Scientist: A phenylalanine sits among charged and polar residues on the helices of our target, an HK97 gp10 family phage protein from Paenibacillus.

The target sequence is: MSFRNGFKEYAEQMKRMTELVETETPTFVAQMGNRALAKTKKRTPVDQGLLRNGWRLSNVEREGDKWKVTLFNNTEYALYIEYGHRLVIGGKTKGRVKGRFMMTTSCKEVENEMPNHWMRFMRSLWKEAGSLD

The starting nanobody, numbered sequentially rather than by an antibody scheme, is: QVQLQESGGGLVQAGGSLRLSCTTSGLTFIRKIMSWFRQAPGEEREFVGAIFGFDGTTDYADSVKGRFTISRDNAKNTFYLQMNSLKTEDTAVYYCAAGTGVYYRRPEDYKYWGQGTQVTVSS

Folding the sequences together gives this model.
Amino acid sequence: MSFRNGFKEYAEQMKRMTELVETETPTFVAQMGNRALAKTKKRTPVDQGLLRNGWRLSNVEREGDKWKVTLFNNTEYALYIEYGHRLVIGGKTKGRVKGRFMMTTSCKEVENEMPNHWMRFMRSLWKEAGSLD
Amino acid sequence: QVQLQESGGGLVQAGGSLRLSCTTSGLTFIRKIMSWFRQAPGEEREFVGAIFGFDGTTDYADSVKGRFTISRDNAKNTFYLQMNSLKTEDTAVYYCAAGTGVYYRRPEDYKYWGQGTQVTVSS
Repeated sequence: MSFRNGFKEYAEQMKRMTELVETETPTFVAQMGNRALAKTKKRTPVDQGLLRNGWRLSNVEREGDKWKVTLFNNTEYALYIEYGHRLVIGGKTKGRVKGRFMMTTSCKEVENEMPNHWMRFMRSLWKEAGSLD
Repeated sequence: QVQLQESGGGLVQAGGSLRLSCTTSGLTFIRKIMSWFRQAPGEEREFVGAIFGFDGTTDYADSVKGRFTISRDNAKNTFYLQMNSLKTEDTAVYYCAAGTGVYYRRPEDYKYWGQGTQVTVSS
């Protein structure tokens, strides 16, 4: 048995791996987005049902060499709850209401988890690339 | 080829329990969203619940939350729907499905479907 037979099998696995990474990375991005959405909903105040039900994810979109998913909320006051706002009474500013950072904190947590999740994802693709089915 | 096959359907009395199985081939669960849908005669397919392959997160329709549980066995390429406290309103053909996108609550979010298994709940 020559070294070329072993090298050829490895090269074929690398080729399949490259194809899998290209086709399956959007799936990874979608699941990370849904993880961020779930965390954001959990952080949204219980008495803000309209706000809680207003969180949305975009489709996964190609942006240059990257895949992107966007977490957003179309509820008119979401920005004020997320980042805080001035307290205005009788046309005069009376203080500030502190932001809740529901989305910001959740997205940061997912970003911190991402390297470990990415490693498990890549390992699963490598195993599939080695399958002879 | 990707294949999904439901089993475990049947006739059960109200208040009873039933466990459905979806056996798959040609899929790697860790990268898929796996779900159950149901369809009563004359109705559209209705979302029952989903499990995210990557972290095992689940989501359920309000009508079944607390009564139904989705689980999986990666070694057997199978995921399950445990149905407890069954009601006559749960009577339907139950389908398993597999998808990869962001959205998972509509039938059009899924590429792969099983053939369905009938669940009938008698009073």

Colleague: Every structure and outcome here is computed, with no experiment to confirm it. The starting nanobody has no reliably predicted binding position.

Scientist: Which way does F54I, in CDR2, shift predicted affinity?

Colleague: Sharply upward. The binder now docks, with I54 against the target's F28, Q31, M32, H117 and F121, and its backbone hydrogen-bonded to Q31 and R120. Isoleucine probably fits this largely hydrophobic patch better than a broad aromatic ring does. This variant becomes the running best.

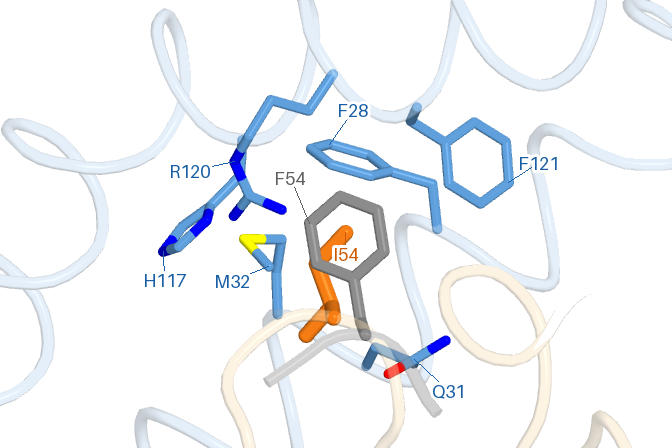
F54I beside the target's F28, M32, H117 and F121, with the old side chain gray, the new one orange and target residues blue. Only one of the repeated predictions is pictured each time, with dashes for its possible hydrogen bonds; the text follows the consensus of the predictions, so the two can differ.

Scientist: Do R31L in CDR1 and Y104N in CDR3 raise predicted binding?

Colleague: No, they lower it greatly, leaving no dependable pose. In the running best, R31 forms salt bridges with the target's E24 and E128, while Y104 rests on its N34. Leucine lacks the charge and asparagine the ring, but either loss could be responsible.

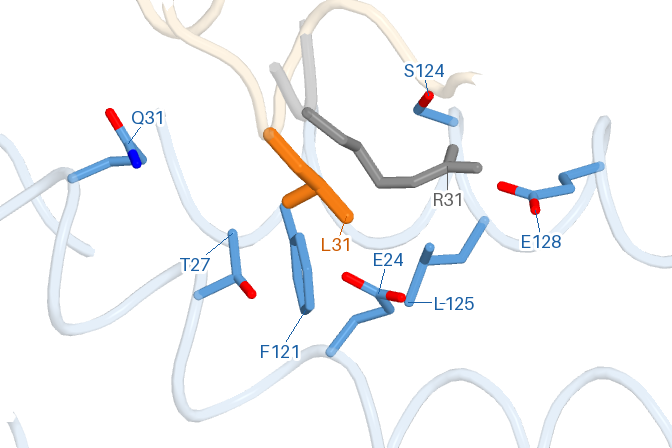
R31L near the target's E24, F121, L125 and E128.

Scientist: In what direction, if any, do V102S and Y103P in CDR3 move modelled binding?

Colleague: Downward. V102 nestles against the target's A30, L57, N59 and V60; serine keeps only A30, adding a hydrogen bond to the S58 backbone. Proline loses Y103's hydrogen bonds to the target's L57 and N59 backbone. Together they seem to loosen the hold on that loop.

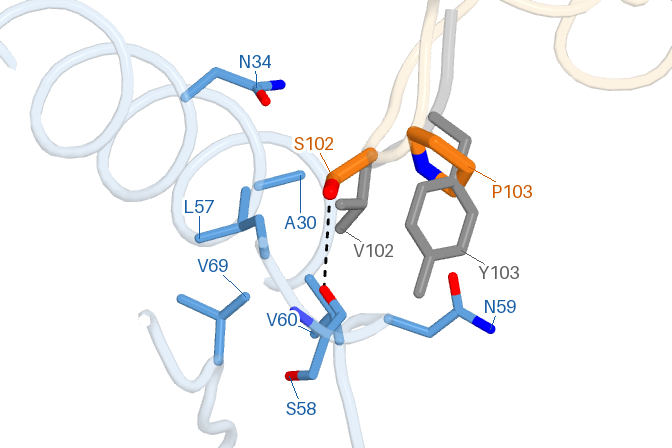
V102S and Y103P by the target's A30, L57, S58 and N59.

Scientist: Would ordering F52Y with I54F, both in CDR2, give me a better binder?

Colleague: No, a far worse one is predicted, with no settled docking. F52, which leans on the target's N34, gains a hydroxyl, and position 54 regains its original ring. That reversal may suffice, though F52Y isn't separated from it.

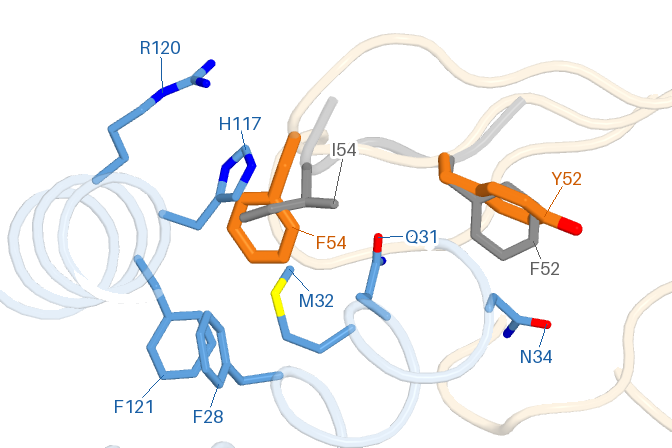
I54F and F52Y near the target's Q31, N34 and F121.

Scientist: Predict how affinity shifts with T28S and R31V in CDR1, plus I54T.

Colleague: It likely drops steeply, and the pose becomes uncertain. T28 only grazes the target's S124 and E128, whereas R31 and I54 have extensive contacts. Threonine puts a hydroxyl into the hydrophobic patch, a plausible but unisolated cause.

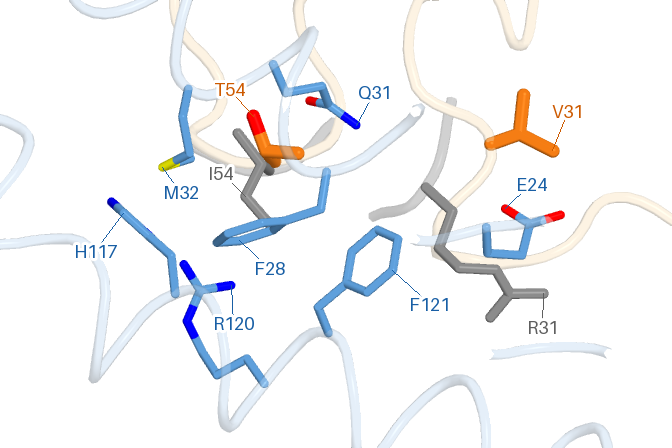
I54T and R31V overlaid on the earlier design's pose, near the target's E24, M32 and F121.

Scientist: Say whether I54F, Y103A and Y104N raise expected binding.

Colleague: They don't; it falls a long way, with no credible docking. The ring returns at 54, while CDR3 loses the tyrosines that meet the target's N59 and N34. Both loops change, so the blame can't be divided.

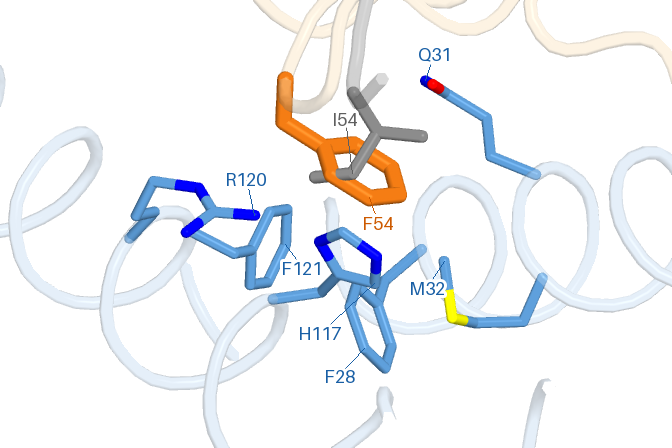
I54F among the target's F28, M32, H117 and F121.

Scientist: Where do T100S and D109Q, in CDR3, move predicted binding?

Colleague: Upward. Serine touches the target's T27 more lightly than threonine and brushes A30; position 109 has no lasting contact either way. The binder's R31 gains a backbone hydrogen bond to target T27, and its I33 reaches target Q31. The smaller side chain may let CDR1 settle, though removing a charge could also contribute. Both substitutions join the running best.

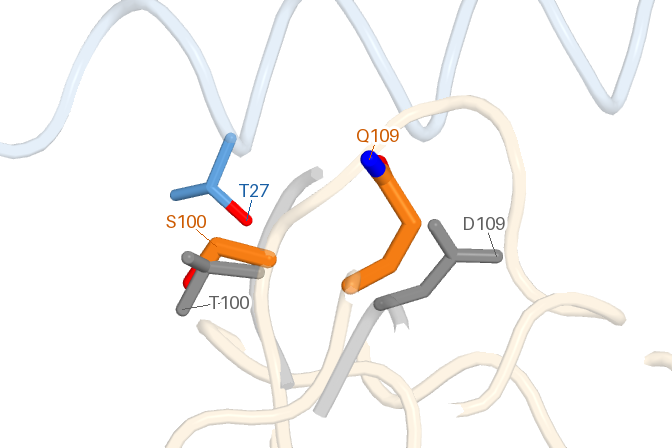
T100S and D109Q, with the target's T27.

Scientist: Would I54V with V102L give me a better binder than I have now?

Colleague: No, the prediction is much worse, without a trustworthy pose. Valine offers a carbon less to the patch around target F121, and leucine adds one beside target A30 and L57. Either could spoil a close fit.

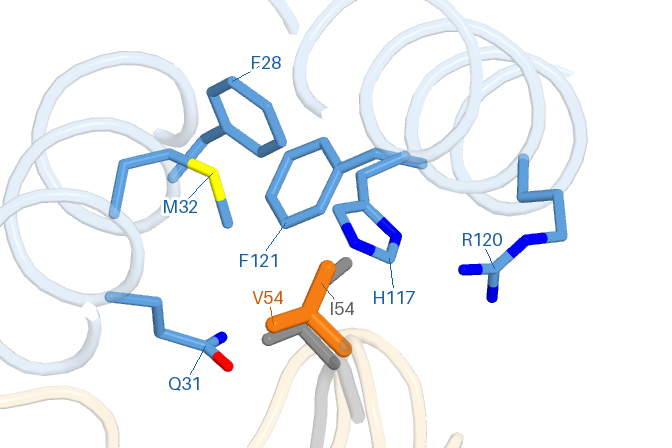
I54V facing the target's F28, M32 and F121.

Scientist: Which way does R31V alone shift affinity?

Colleague: Neither way; it is likely about unchanged. Valine gives up the salt bridges and the hydrogen bonds to target S124, but still lies against F121 and L125. The binder's K32 now pairs with target E24, perhaps compensating. So arginine is replaceable here, though the running best keeps it.

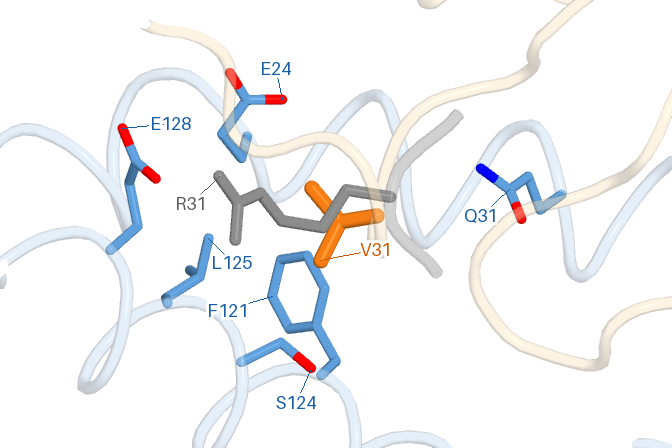
R31V by the target's E24, F121, L125 and E128.

Scientist: Do R31T, I33Q and D55K raise predicted binding?

Colleague: They lower it heavily, and no convincing pose remains. In CDR1, threonine replaces the arginine, and glutamine replaces the hydrophobic contact with target Q31. In CDR2, D55's salt bridge partner, target R35, would face a lysine. Repulsion is a reasonable suspect among these changes.

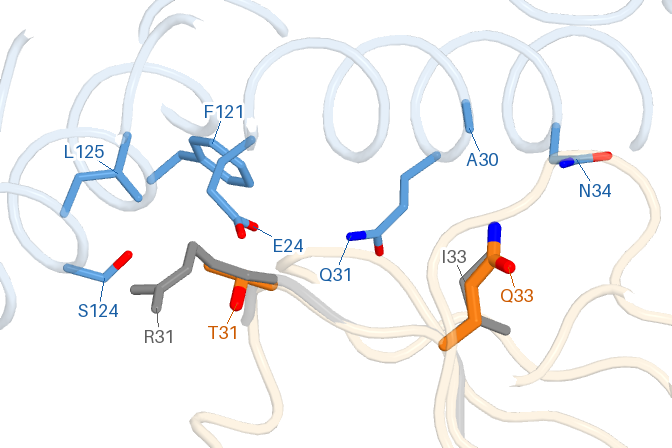
R31T and I33Q overlaid on the earlier design's pose, near the target's Q31, N34 and F121.

Scientist: In what direction, if any, does S100E move modelled binding?

Colleague: Far downward. Glutamate presses on the target's T27 but brings negative charge close to its E24. The binder's I33 and F52 also lose contact with target Q31. Repulsion and extra bulk probably both hurt.

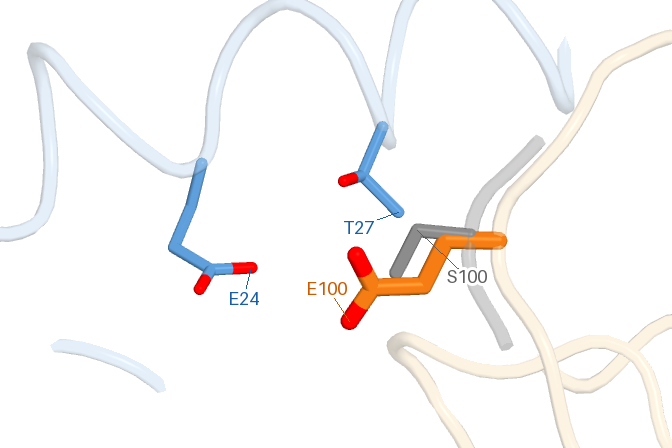
S100E beside the target's E24 and T27.

Scientist: Would ordering R31N, K32Y and F52M get me a better binder?

Colleague: No, a much poorer one is expected, its placement unresolved. Asparagine removes the salt bridges, tyrosine replaces a lysine that skims target Q31, and methionine removes the ring against Q31 and N34. With neither 31 nor 32 positive, target E24 may lack a partner, but no cause is isolated.

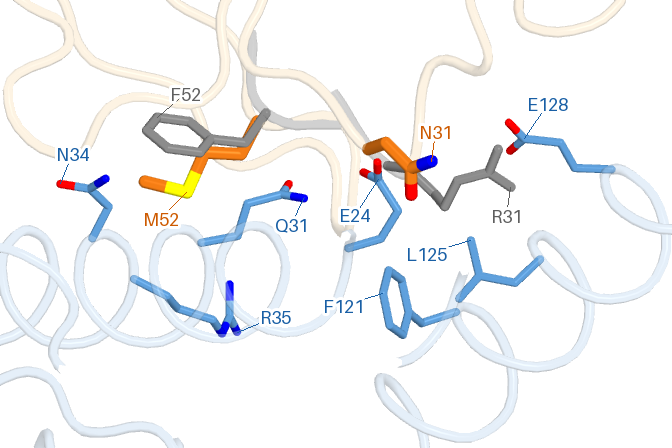
R31N and F52M near the target's E24, Q31, N34 and F121.

Scientist: Predict the affinity shift for T28Y, G53Q and Y103E.

Colleague: Likely a large drop, with no reliable docking. T28 is peripheral, but G53's backbone hydrogen-bonds to target Q31, where a side chain might crowd the interface. Glutamate also replaces the tyrosine bonded to the target's loop. The separate effects are unknown.

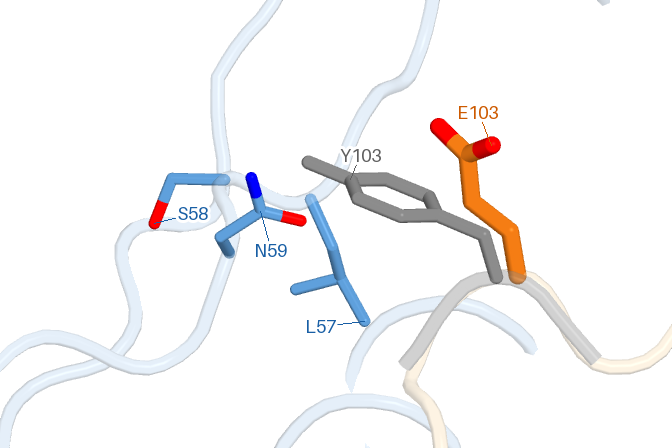
Y103E by the target's L57, S58 and N59.

Scientist: Say whether Y103N, R105G and R106Q, all in CDR3, raise predicted binding.

Colleague: They do. N103 leaves the target's N59 but keeps a hydrogen bond to the L57 backbone, rests against L57, and bonds to N34 through its own backbone. Positions 105 and 106 make no persistent contact, before or after. The binder's F52 gains target R35, while its R31 loses target E24. CDR3 may sit better, though the credit can't be split. All three carry forward.

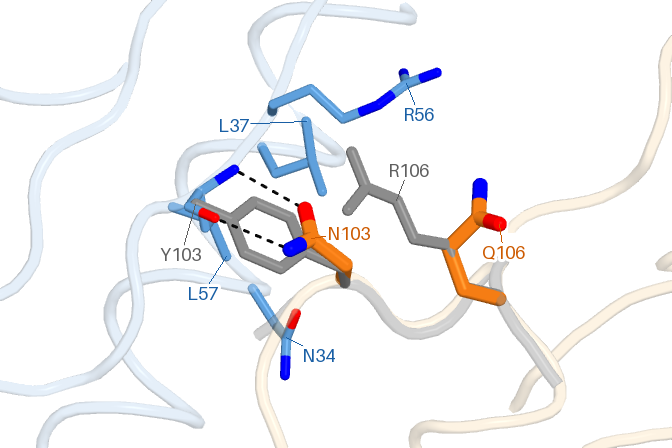
Y103N and R106Q near the target's N34, L37 and L57, with the previous binder overlaid on the variant's pose.

Scientist: Where do S100G, Q106G and P107A move expected binding?

Colleague: Steeply downward. In the running best, S100 sits against the target's T27, its backbone bonded to Q31; glycine loses that bond and scarcely reaches T27. Positions 106 and 107 stay off the interface. Adding glycines and removing proline may make CDR3 too flexible, which contacts alone can't show.

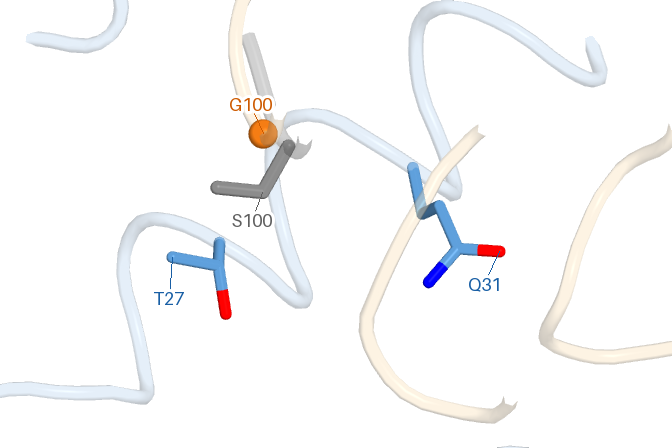
S100G beside the target's T27 and Q31.

Scientist: Would I33R with D59R give me a better binder?

Colleague: No, a far weaker one is predicted, lacking a dependable pose. I33 lies against the target's Q31 and N34, and CDR2's D59 against its K42. Both become bulky and positive beside a helix carrying R35, K41 and K42, so repulsion or crowding is plausible.

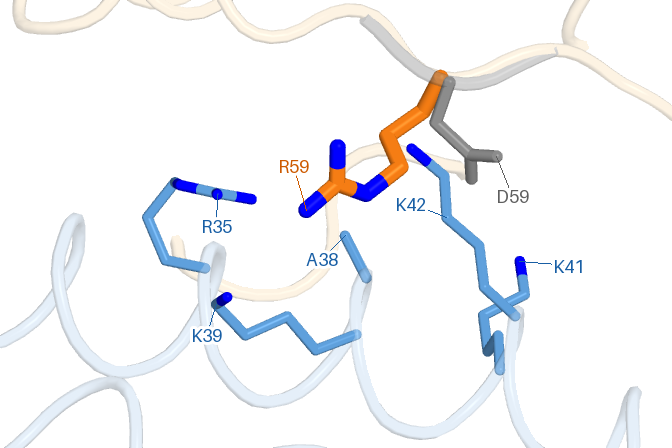
D59R overlaid on the earlier design's pose, near the target's R35, K41 and K42.

Scientist: Which way do T28Q, V102L and Y104M shift affinity?

Colleague: It likely falls a great deal. Position 28 stays marginal. L102 keeps the target's A30 but trades L57 for N59, V60 and V69. Y104 lies along target N34, L37 and A38, with a backbone hydrogen bond to N34, whereas methionine only brushes N34. Losing that aromatic surface may matter, though leucine could share the blame.

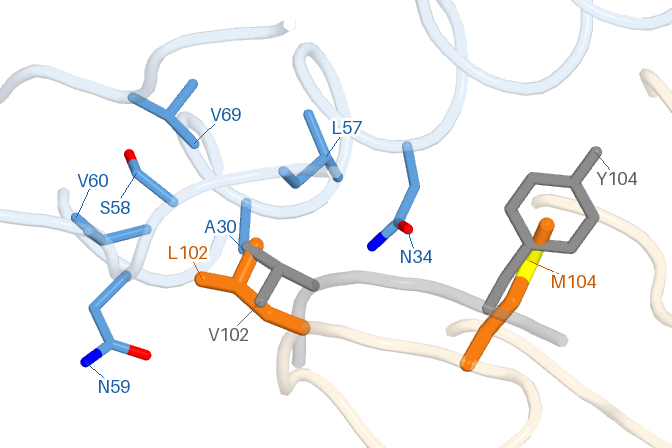
V102L and Y104M by the target's A30, N34, L57 and V60.

Scientist: Which design comes out best overall?

Colleague: The one carrying F54I, T100S, Y103N, R105G, R106Q and D109Q, predicted to bind far better than the start, with a confidently modelled interface.

Its sequence is: QVQLQESGGGLVQAGGSLRLSCTTSGLTFIRKIMSWFRQAPGEEREFVGAIFGIDGTTDYADSVKGRFTISRDNAKNTFYLQMNSLKTEDTAVYYCAAGSGVNYGQPEQYKYWGQGTQVTVSS

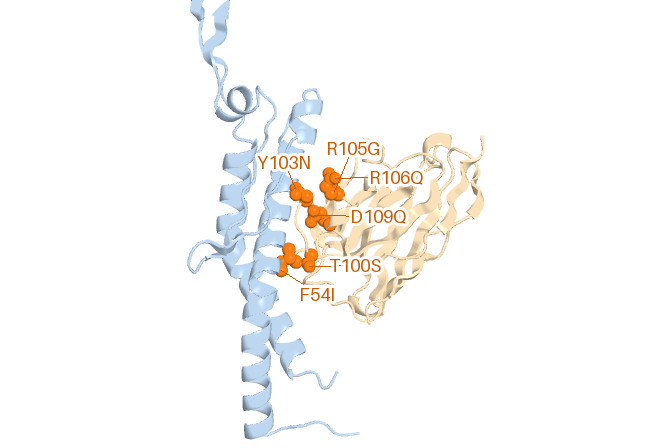
The final complex, with the target pale blue, the binder pale orange and side chains that differ from the start as orange spheres.

Scientist: What does this target want from a binder?

Colleague: Most clearly, the predictions favor isoleucine at binder position 54, against the target's M32, H117 and F121. Position 31 covers target F121 and L125, with arginine adding a salt bridge to E128, although valine does about as well where tried. The binder's I33 and F52 lie along the helix bearing target N34, and its D55 and D59 offer negative charge near target R35 and K42.

In CDR3, they favor a small serine at 100, valine at 102, asparagine at 103 and tyrosine at 104, spanning the target's T27, N34 and L57.

They argue against phenylalanine at 54 and glutamate at 100 near target E24. More tentatively, since these substitutions come in groups, they disfavor valine or threonine at 54, positive charge facing target R35 or K42, losing the ring at 104, and making CDR3 much more flexible.